# Nanobody variants against a sulfotransferase family protein

The target is a sulfotransferase family protein from the Terrabacteria group.

Target sequence: MPDFLIIGTQKGGTTSLYNYLIQHPQILPASQKEVHFFDLKFHHGIDWYRQQFPPRESNPLMLTGEASPYYLFHPLVPHRVKELFPQVKLIVLLRNPVERAWSHYNHEVRWGFETLSFAEAIAQEPARLAGEVEKMWDDPNYYSYNHQHYTYLSRGMYGNQLKSWMELFPKEQFLIRSSEAFYANPAAILSETLAFLGLPLMEIADYPKYNAGEYATLPEGLQSTLNQYFQPHNQHLLDEFSLNFSWD

Starting nanobody, numbered sequentially along the chain: QWQLVESGGGLVQAGGSLRLSCTASGFIFIHYKMGWYRQTAGNEREWVAFILTPKYAKYADSVEGRFTISRDNAKNTVYLQMNSLKPEDTAVYYCAADRFDTDDPFGDDYWGQGTPVTVSS

In silico complex, binder last:
């Protein structure tokens, strides 16, 4: 059963952070790094989820957890986690939403899910998403392909996502850090995460980047347009949740 | 009502080839990761391959280089081309569908009935 969840954001470095954490002698890894129980596999039930974690038996010093970065954005996941694990510790990496969107788009093109240009894809996002969240609420077994794959801008609107989670969980159950701080100093963020989990500090030999896909930089004109689009939302996010990030 | 129907199994000599097919209905095919598993008597099902899109597939180490998975989204069909078959490939082969967007092996939202494959030495 998980003591912690890395819930997001997608393309925010969650894979790297999880891979550093499971090197800790008191952290037992899940059977797979992205379990996707609360978003995609909830219909399998709690017994299926238990099987994704090693047996802990009488070892109270050991922690376990998983990283499924779609959890942060999925509308039903906060309620599902609250119902089953109301005391779980929640870890969030927030990335510059323009850079997150571009990374997300290149991922979907590389895997063959996206065929539109980036400009076309973000222009189509409202149409692709129309009605999908309502369907997800109306039928808990409804799978929204478009909500999972084509939400390049929407997943960067972190304020509403965090609001939904913090209506259910106290602030003390969250560790929220910027992906940029993590990229600049992974050892520092690892140490803060271990302290948050109540674990002894640890040094690791190397901090390889996981999921380091190579792709062109976003064209300057489109980057400037998206920076302007996100600026008021970013400022509101930082003010409302008392976050001290620097997204330049 | 959903359905997965496998075909193409049978008896083949070692070194031979078979092509398995699985036709899906009752769900939106392009939204699903499609895959193949196999099971020998008395053992757990073993993952063989999966395909997310026509351009992205993965294989178990034991079959990589010999088996090819593909999908025809217009026909709602996934294929497993099995070449250089060995007696160890003898099993019942199951088609499966799942909503994962990851490249990890998957479970198990929908399963076919299976098609037996026997590779004689």
């Amino acid at each position: 059963m998980p003591d912690f969840l890395i819930i997001g954001t997608q393309k925010g470095g969650t894979t790297s952070l999880y891979n550093y954490l499971i090197q800790h002698p008191q952290i037992l890894p899940a059977s797979q790094k992205e379990v996707h129980f609360f978003d995609l596999k909830f219909h399998h039930g709690i017994d299926w989820y238990r099987q994704q974690f090693p047996p802990r038996e009488s070892n109270p010093l050991m922690l376990t957890g998983e990283a499924s970065p779609y959890y942060l954005f999925h509308p039903l996941v906060p309620h599902r986690v609250k119902e089953l694990f109301p005391q779980v510790k929640l870890i969030v990496l927030l990335r510059n939403p323009v850079e997150r969107a571009w990374s997300h788009y290149n991922h979907e093109v590389r895997w063959g899910f996206e065929t539109l240009s980036f400009a076309e894809a973000i222009a189509q996002e409202p149409a692709r998403l129309a009605g999908e969240v309502e369907k997800m609420w109306d039928d808990p077994n409804y799978y929204s392909y478009n909500h999972q794959h084509y939400t390049y801008l929407s997943r960067g609107m972190y304020g509403n996502q965090l609001k939904s989670w913090m209506e259910l969980f106290p602030k003390e159950q969250f560790l929220i850090r910027s992906s940029e701080a993590f990229y600049a100093n992974p050892a520092a963020i690892l140490s803060e995460t271990l302290a948050f989990l109540g674990l002894p500090l640890m040094e690791i030999a190397d901090y390889p980047k996981y999921n380091a896909g190579e792709y062109a930089t976003l064209p300057e004109g489109l980057q400037s347009t998206l920076n302007q689009y996100f600026q008021p939302h970013n400022q509101h996010l930082l003010d409302e949740f008392s976050l001290n990030f620097s997204w330049d | 009502q959903w359905q997965l129907v496998e075909s193409g199994g049978g008896l083949v000599q070692a070194g031979g080839s078979l092509r398995l097919s699985c036709t899906a209905s009752g769900f939106i095919f392009i939204h699903y990761k499609m895959g193949w598993y196999r099971q020998t008597a008395g053992n757990e099902r073993e993952w063989v391959a999966f395909i997310l899109t026509p351009k992205y597939a993965k294989y178990a180490d034991s079959v990589e280089g010999r088996f090819t998975i593909s999908r025809d989204n217009a026909k709602n069909t996934v294929y497993l081309q099995m070449n250089s078959l060995k007696p160890e490939d003898t099993a019942v082969y199951y088609c499966a569908a799942d909503r994962f967007d990851t490249d990890d092996p998957f479970g198990d939202d929908y399963w076919g009935q299976g098609t037996p494959v026997t590779v004689s030495s």

All structures and effects on binding here are a model's computed estimates, presumably reasonable but not measured.

## CDR3, with sites in CDR1 and CDR2

Q: How does the binder triple mutation I30S/F100S/D108Y affect binding?

A: Very favourably: predicted binding improves greatly, and this design becomes the parent. In CDR3, F100 lies against target H36, L40 and K41, whereas S100 keeps the L40 contact and hydrogen-bonds to K41. Binder R99 gains contact with target H43 and a hydrogen bond to the L40 backbone. Y108 only grazes target H44, losing the hydrogen bond of D108, and CDR1 position 30 brushes target Y145 either way. A smaller residue at 100 may let R99 settle, but no single mutation can be credited.

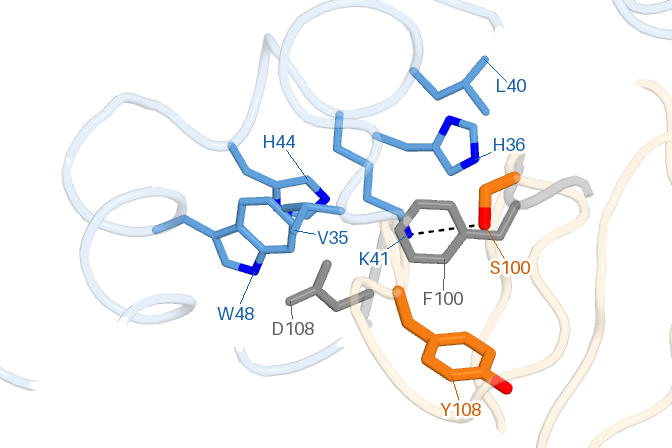
F100S/D108Y, with old side chains in gray, new ones in orange, and target residues including H36, L40, K41 and H44 in blue. Only one of the repeated predictions is pictured each time, with dashes for its possible hydrogen bonds; the discussion ignores those that don't recur across predictions.

Q: Does R99Y hurt or help?

A: It is predicted to hurt badly. The parent's R99 lies against target H43 and Y143 and hydrogen-bonds to H43, the backbones of L40 and N141, and, through its own backbone, Y143. With tyrosine, the binder cannot be placed reliably. A rigid ring probably cannot replace arginine's reach and multiple hydrogen-bond donors.

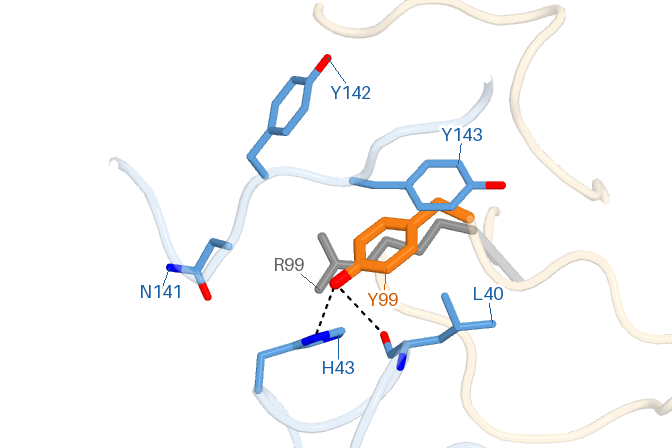
R99Y beside target L40, H43, N141 and Y143.

Q: Is F106S positive, negative or null for affinity?

A: Most likely null, by prediction, so the parent stays. Binder F106 rests on target Q32 and bonds through its backbone to K41, while S106 only skims both. Binder L52 also loses contact with target W111, and binder R99 loses its bonds to target L40 and H43. The contacts do not explain why these losses cost so little.

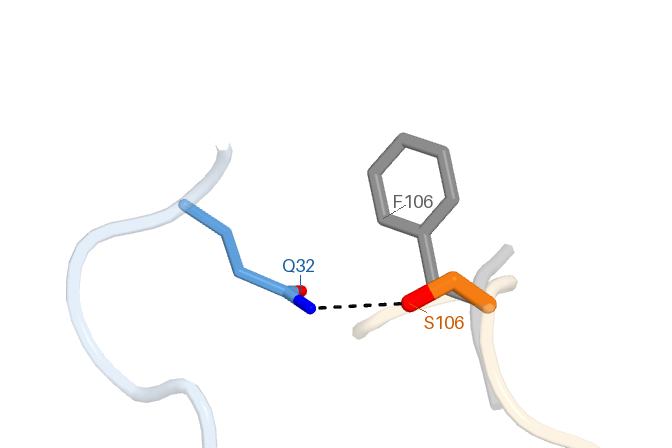
F106S beside target Q32.

Q: What does D109I do to binding?

A: Predicted binding suffers. Binder D109 hydrogen-bonds to target H43 and H44, and isoleucine merely leans on them. Although binder G107 gains a backbone bond to H44, these helical histidines seem to prefer a polar partner.

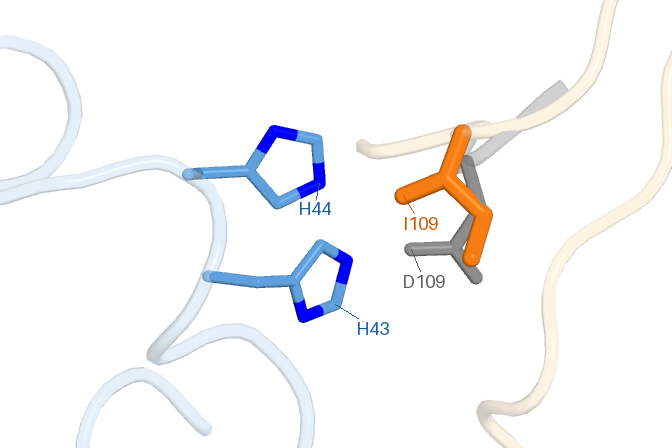
D109I beside target H43 and H44.

Q: Does Y56W/R99G/G107A help or hurt?

A: It hurts severely in the model. In the parent, Y56 of CDR2 touches target W111, R99 holds its hydrogen-bond network, and the G107 backbone bonds to target K41. The variant has no trustworthy bound arrangement. Losing arginine is a plausible cause, given R99Y, but the other mutations may contribute.

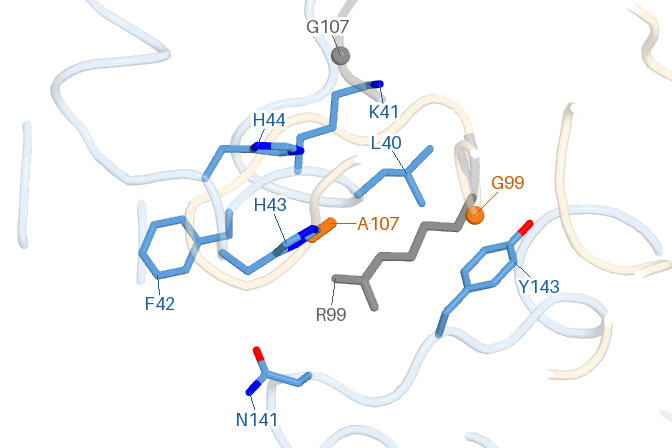
R99G/G107A, laid onto the parent's pose, near target L40, K41, H43, H44 and Y143.

Q: How does T53R/R99F/D109T rate for affinity?

A: The prediction is strongly negative. The parent's T53, in CDR2, hydrogen-bonds to the backbone of target W111 and sits against G112 and F113, while binder R99 and D109 both bond to target H43. With all three replaced, the model cannot dock the binder with confidence, and the blame cannot be apportioned.

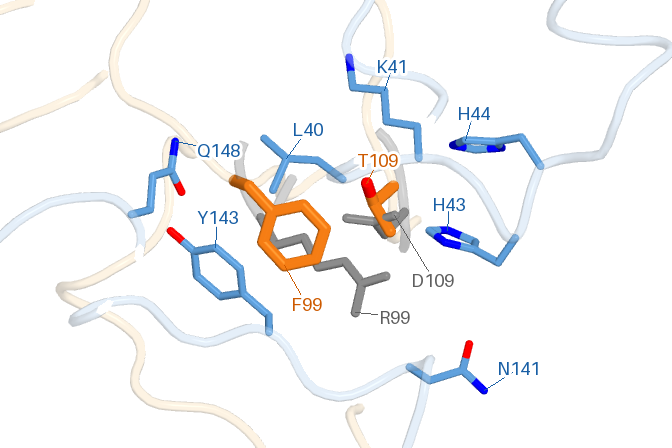
R99F/D109T near target L40, H43, H44, N141 and Y143.

## Along the CDR3 loop

Q: What is the effect of D101A?

A: Favourable: predicted binding improves, and this design becomes the parent. Binder D101 touches target F113 and H149 and hydrogen-bonds to Q148, whereas alanine keeps only F113. Binder T102 now meets target K41 and bonds to it. On the other hand, binder K33 comes near that lysine's like charge, and binder R99 loses its bond to target L40. Perhaps removing a carboxylate from beside an aromatic ring, where shedding water is costly, outweighs the lost bonds.

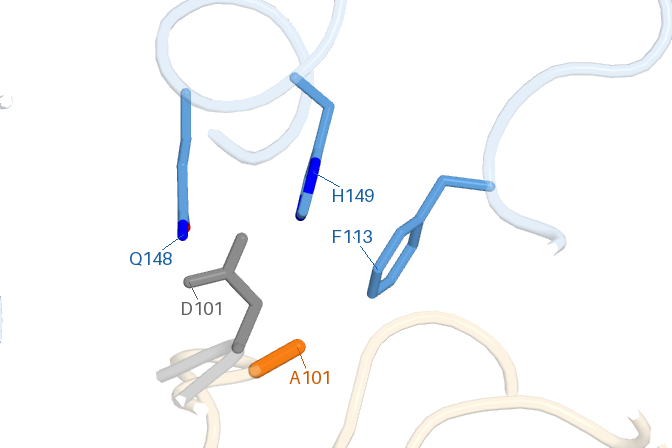
D101A beside target F113, Q148 and H149.

Q: Does S100A/D104S/F106N hurt or help?

A: Neither, the model suggests, and the parent is kept. Binder position 100 still touches target L40, and S104 hydrogen-bonds to target Q32, on which D104 simply rests. N106 makes only glancing contacts with target S31, Q32, K41 and Q52, and binder T102 lets go of K41. Gains and losses may cancel, and the ring at 106 again looks dispensable.

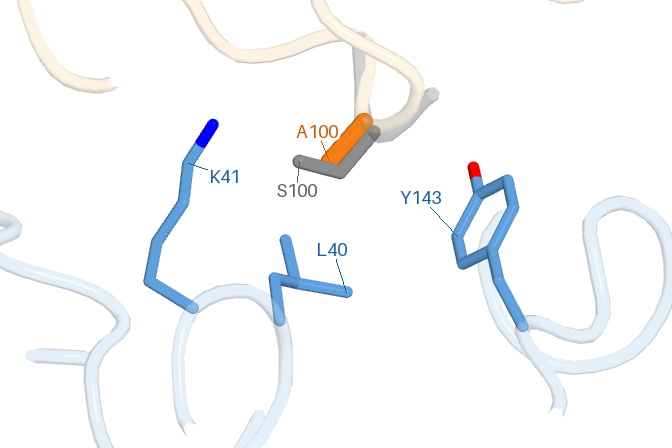
S100A near target L40, K41 and Y143.

Q: Is G107N positive, negative or null?

A: Most likely negative for predicted affinity. The backbone of binder G107 bonds to target K41 and H44. Asparagine keeps the first bond and reaches target W48, but loses the second. Binder R99 also stops packing against target H43, and binder T102 leaves K41. A side chain here may push the loop out of position.

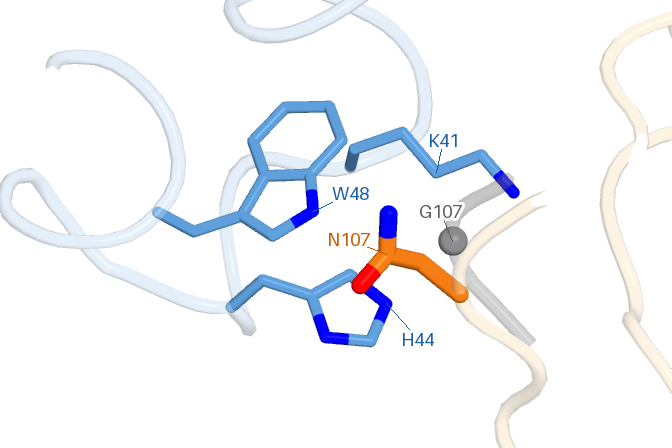
G107N beside target K41, H44 and W48.

Q: How does binding respond to R99H?

A: Unfavourably: it is expected to weaken. Histidine keeps arginine's contact with target Y143 but loses target H43 and the bond to the N141 backbone. It is probably too short to span this site.

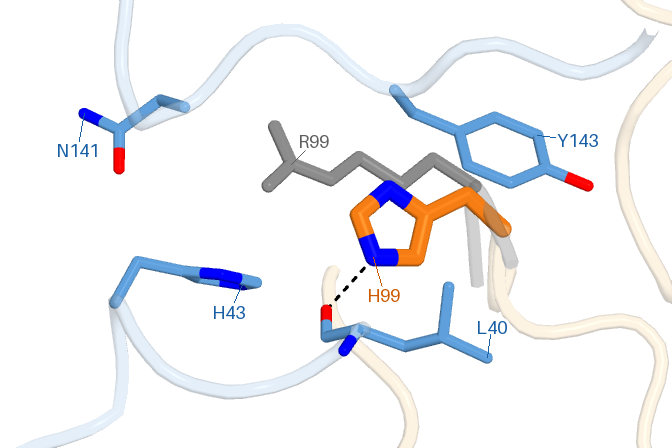
R99H beside target L40, H43, N141 and Y143.

## The target's aromatic residues and the K41 region

Q: Does L52T/S100G/D109N help or hurt?

A: It is predicted to hurt greatly. In the parent, L52 of CDR2 nestles against target W111 and F113, S100 touches target L40, and D109 bonds to target H43 and H44. No dependable complex emerges for the variant. Less hydrophobic contact, a looser loop or the lost charge could each be responsible.

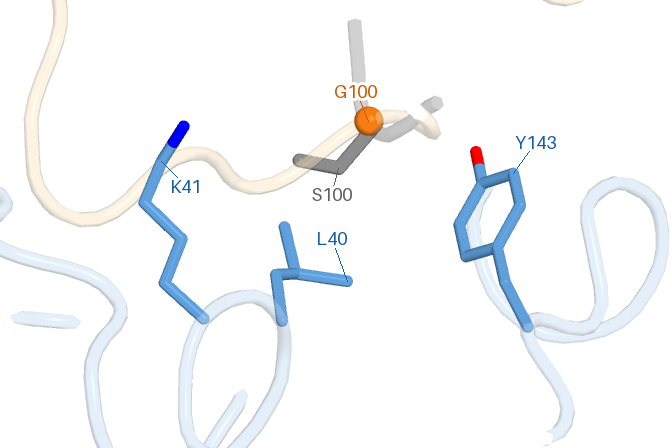
S100G, laid onto the parent's pose, near target L40, K41 and Y143.

Q: How does T53I rate for affinity?

A: Strongly negative, as computed. Binder T53 bonds to the backbone of target W111 while fitting against G112 and F113, and with isoleucine the binder's placement becomes uncertain. Isoleucine is also branched but is larger and lacks the hydroxyl, which suggests that the hydrogen bond, the compact size or both matter.

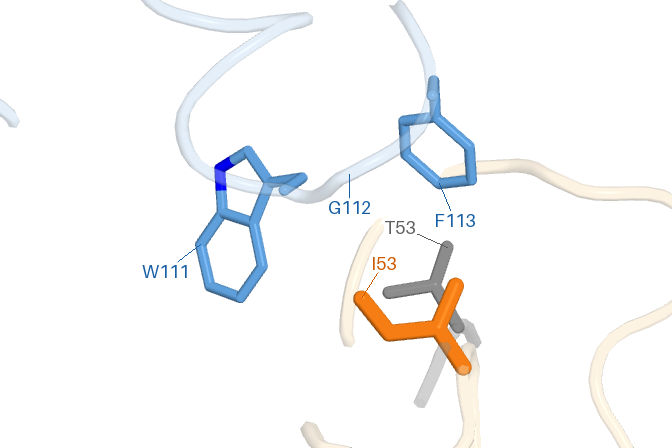
T53I beside target W111, G112 and F113.

Q: What effect does H31W have?

A: A very unfavourable one: modelled binding drops sharply. At this CDR1 position both histidine and tryptophan lie against target Y145, and binder R99 even gains a backbone bond to target Y143. The contacts leave the result unexplained, though the larger ring may fit poorly.

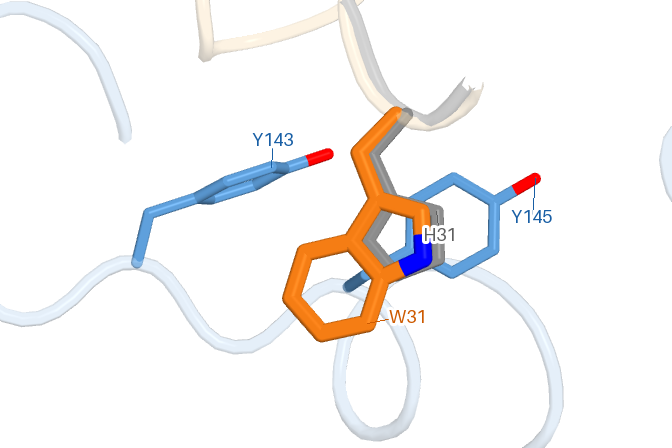
H31W near target Y143 and Y145.

Q: Does D103M hurt or help?

A: It hurts predicted binding. Both side chains at this CDR3 position touch target W111, but with methionine binder L52 loses W111, and binder T102 loses its contact and bond with target K41. The longer side chain may displace its neighbours.

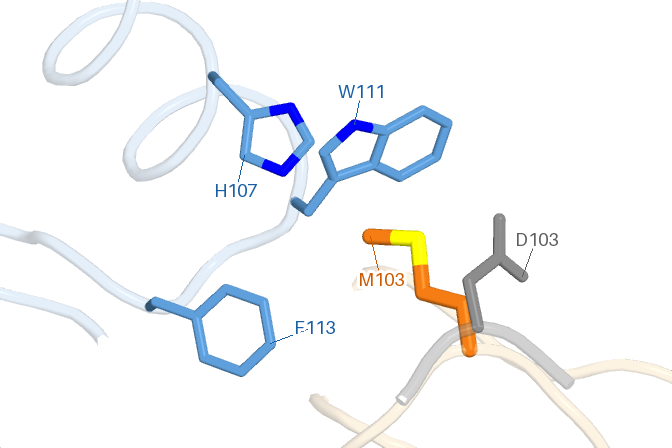
D103M near target H107, W111 and F113.

Q: Is S100D/T102D/G107S positive, negative or null?

A: Negative, most likely, for computed affinity. Binder position 100 shifts from target L40 to K41. D102 gives up threonine's contacts with target H36 and K41 and sits near the like charge of target E34. S107 adds a bond to K41 but loses target H44. The backbone of binder F106 releases K41, and binder K33 is no longer close to it. Repulsion from E34 is plausible, but no mutation is isolated here.

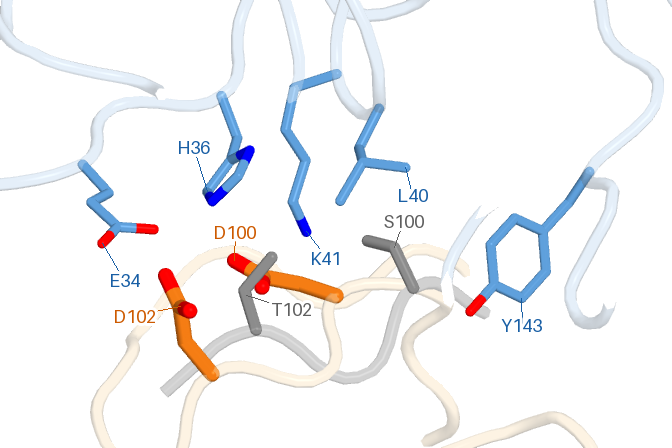
S100D/T102D near target E34, H36, L40 and K41.

## The whole interface

The best design of the series carries I30S/F100S/D101A/D108Y. Its predicted binding is far better than that of the start, and its interface is modelled with moderate confidence.

Final sequence: QWQLVESGGGLVQAGGSLRLSCTASGFIFSHYKMGWYRQTAGNEREWVAFILTPKYAKYADSVEGRFTISRDNAKNTVYLQMNSLKPEDTAVYYCAADRSATDDPFGYDYWGQGTPVTVSS

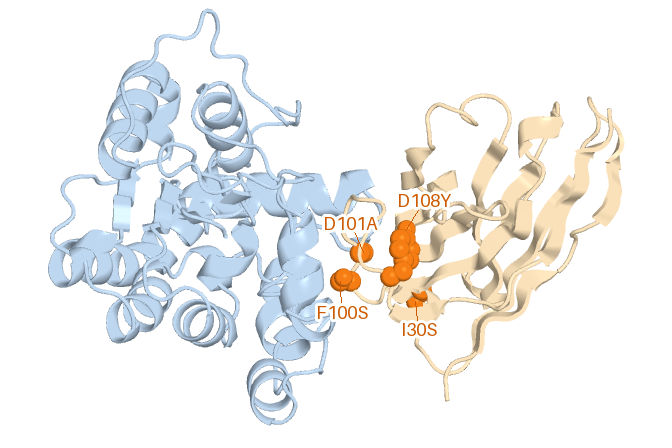
The final complex, with the target in pale blue, the binder in pale orange, and side chains that differ from the start as orange spheres.

The predictions favour a CDR3 that hydrogen-bonds along target K41, H43 and H44. On the binder, that means arginine at 99, aspartate at 109 and glycine at 107. Binder D98 forms a salt bridge with target K41 and binder T102 bonds to it, though neither is varied alone. Small, uncharged side chains appear to suit binder positions 100 (serine or alanine) and 101 (alanine), while 106 tolerates smaller polar residues.

Against target W111, G112 and F113, the predictions favour threonine at binder position 53, with L52 and Y56 supplying hydrophobic contact and aspartate preferred to methionine at 103. Against target Y145, they favour histidine over tryptophan at binder position 31. They argue against replacing binder R99, trading the polar groups at 53 or 109 for hydrophobic ones, adding bulk at 31 or 107 and, more tentatively, placing a negative charge near target E34.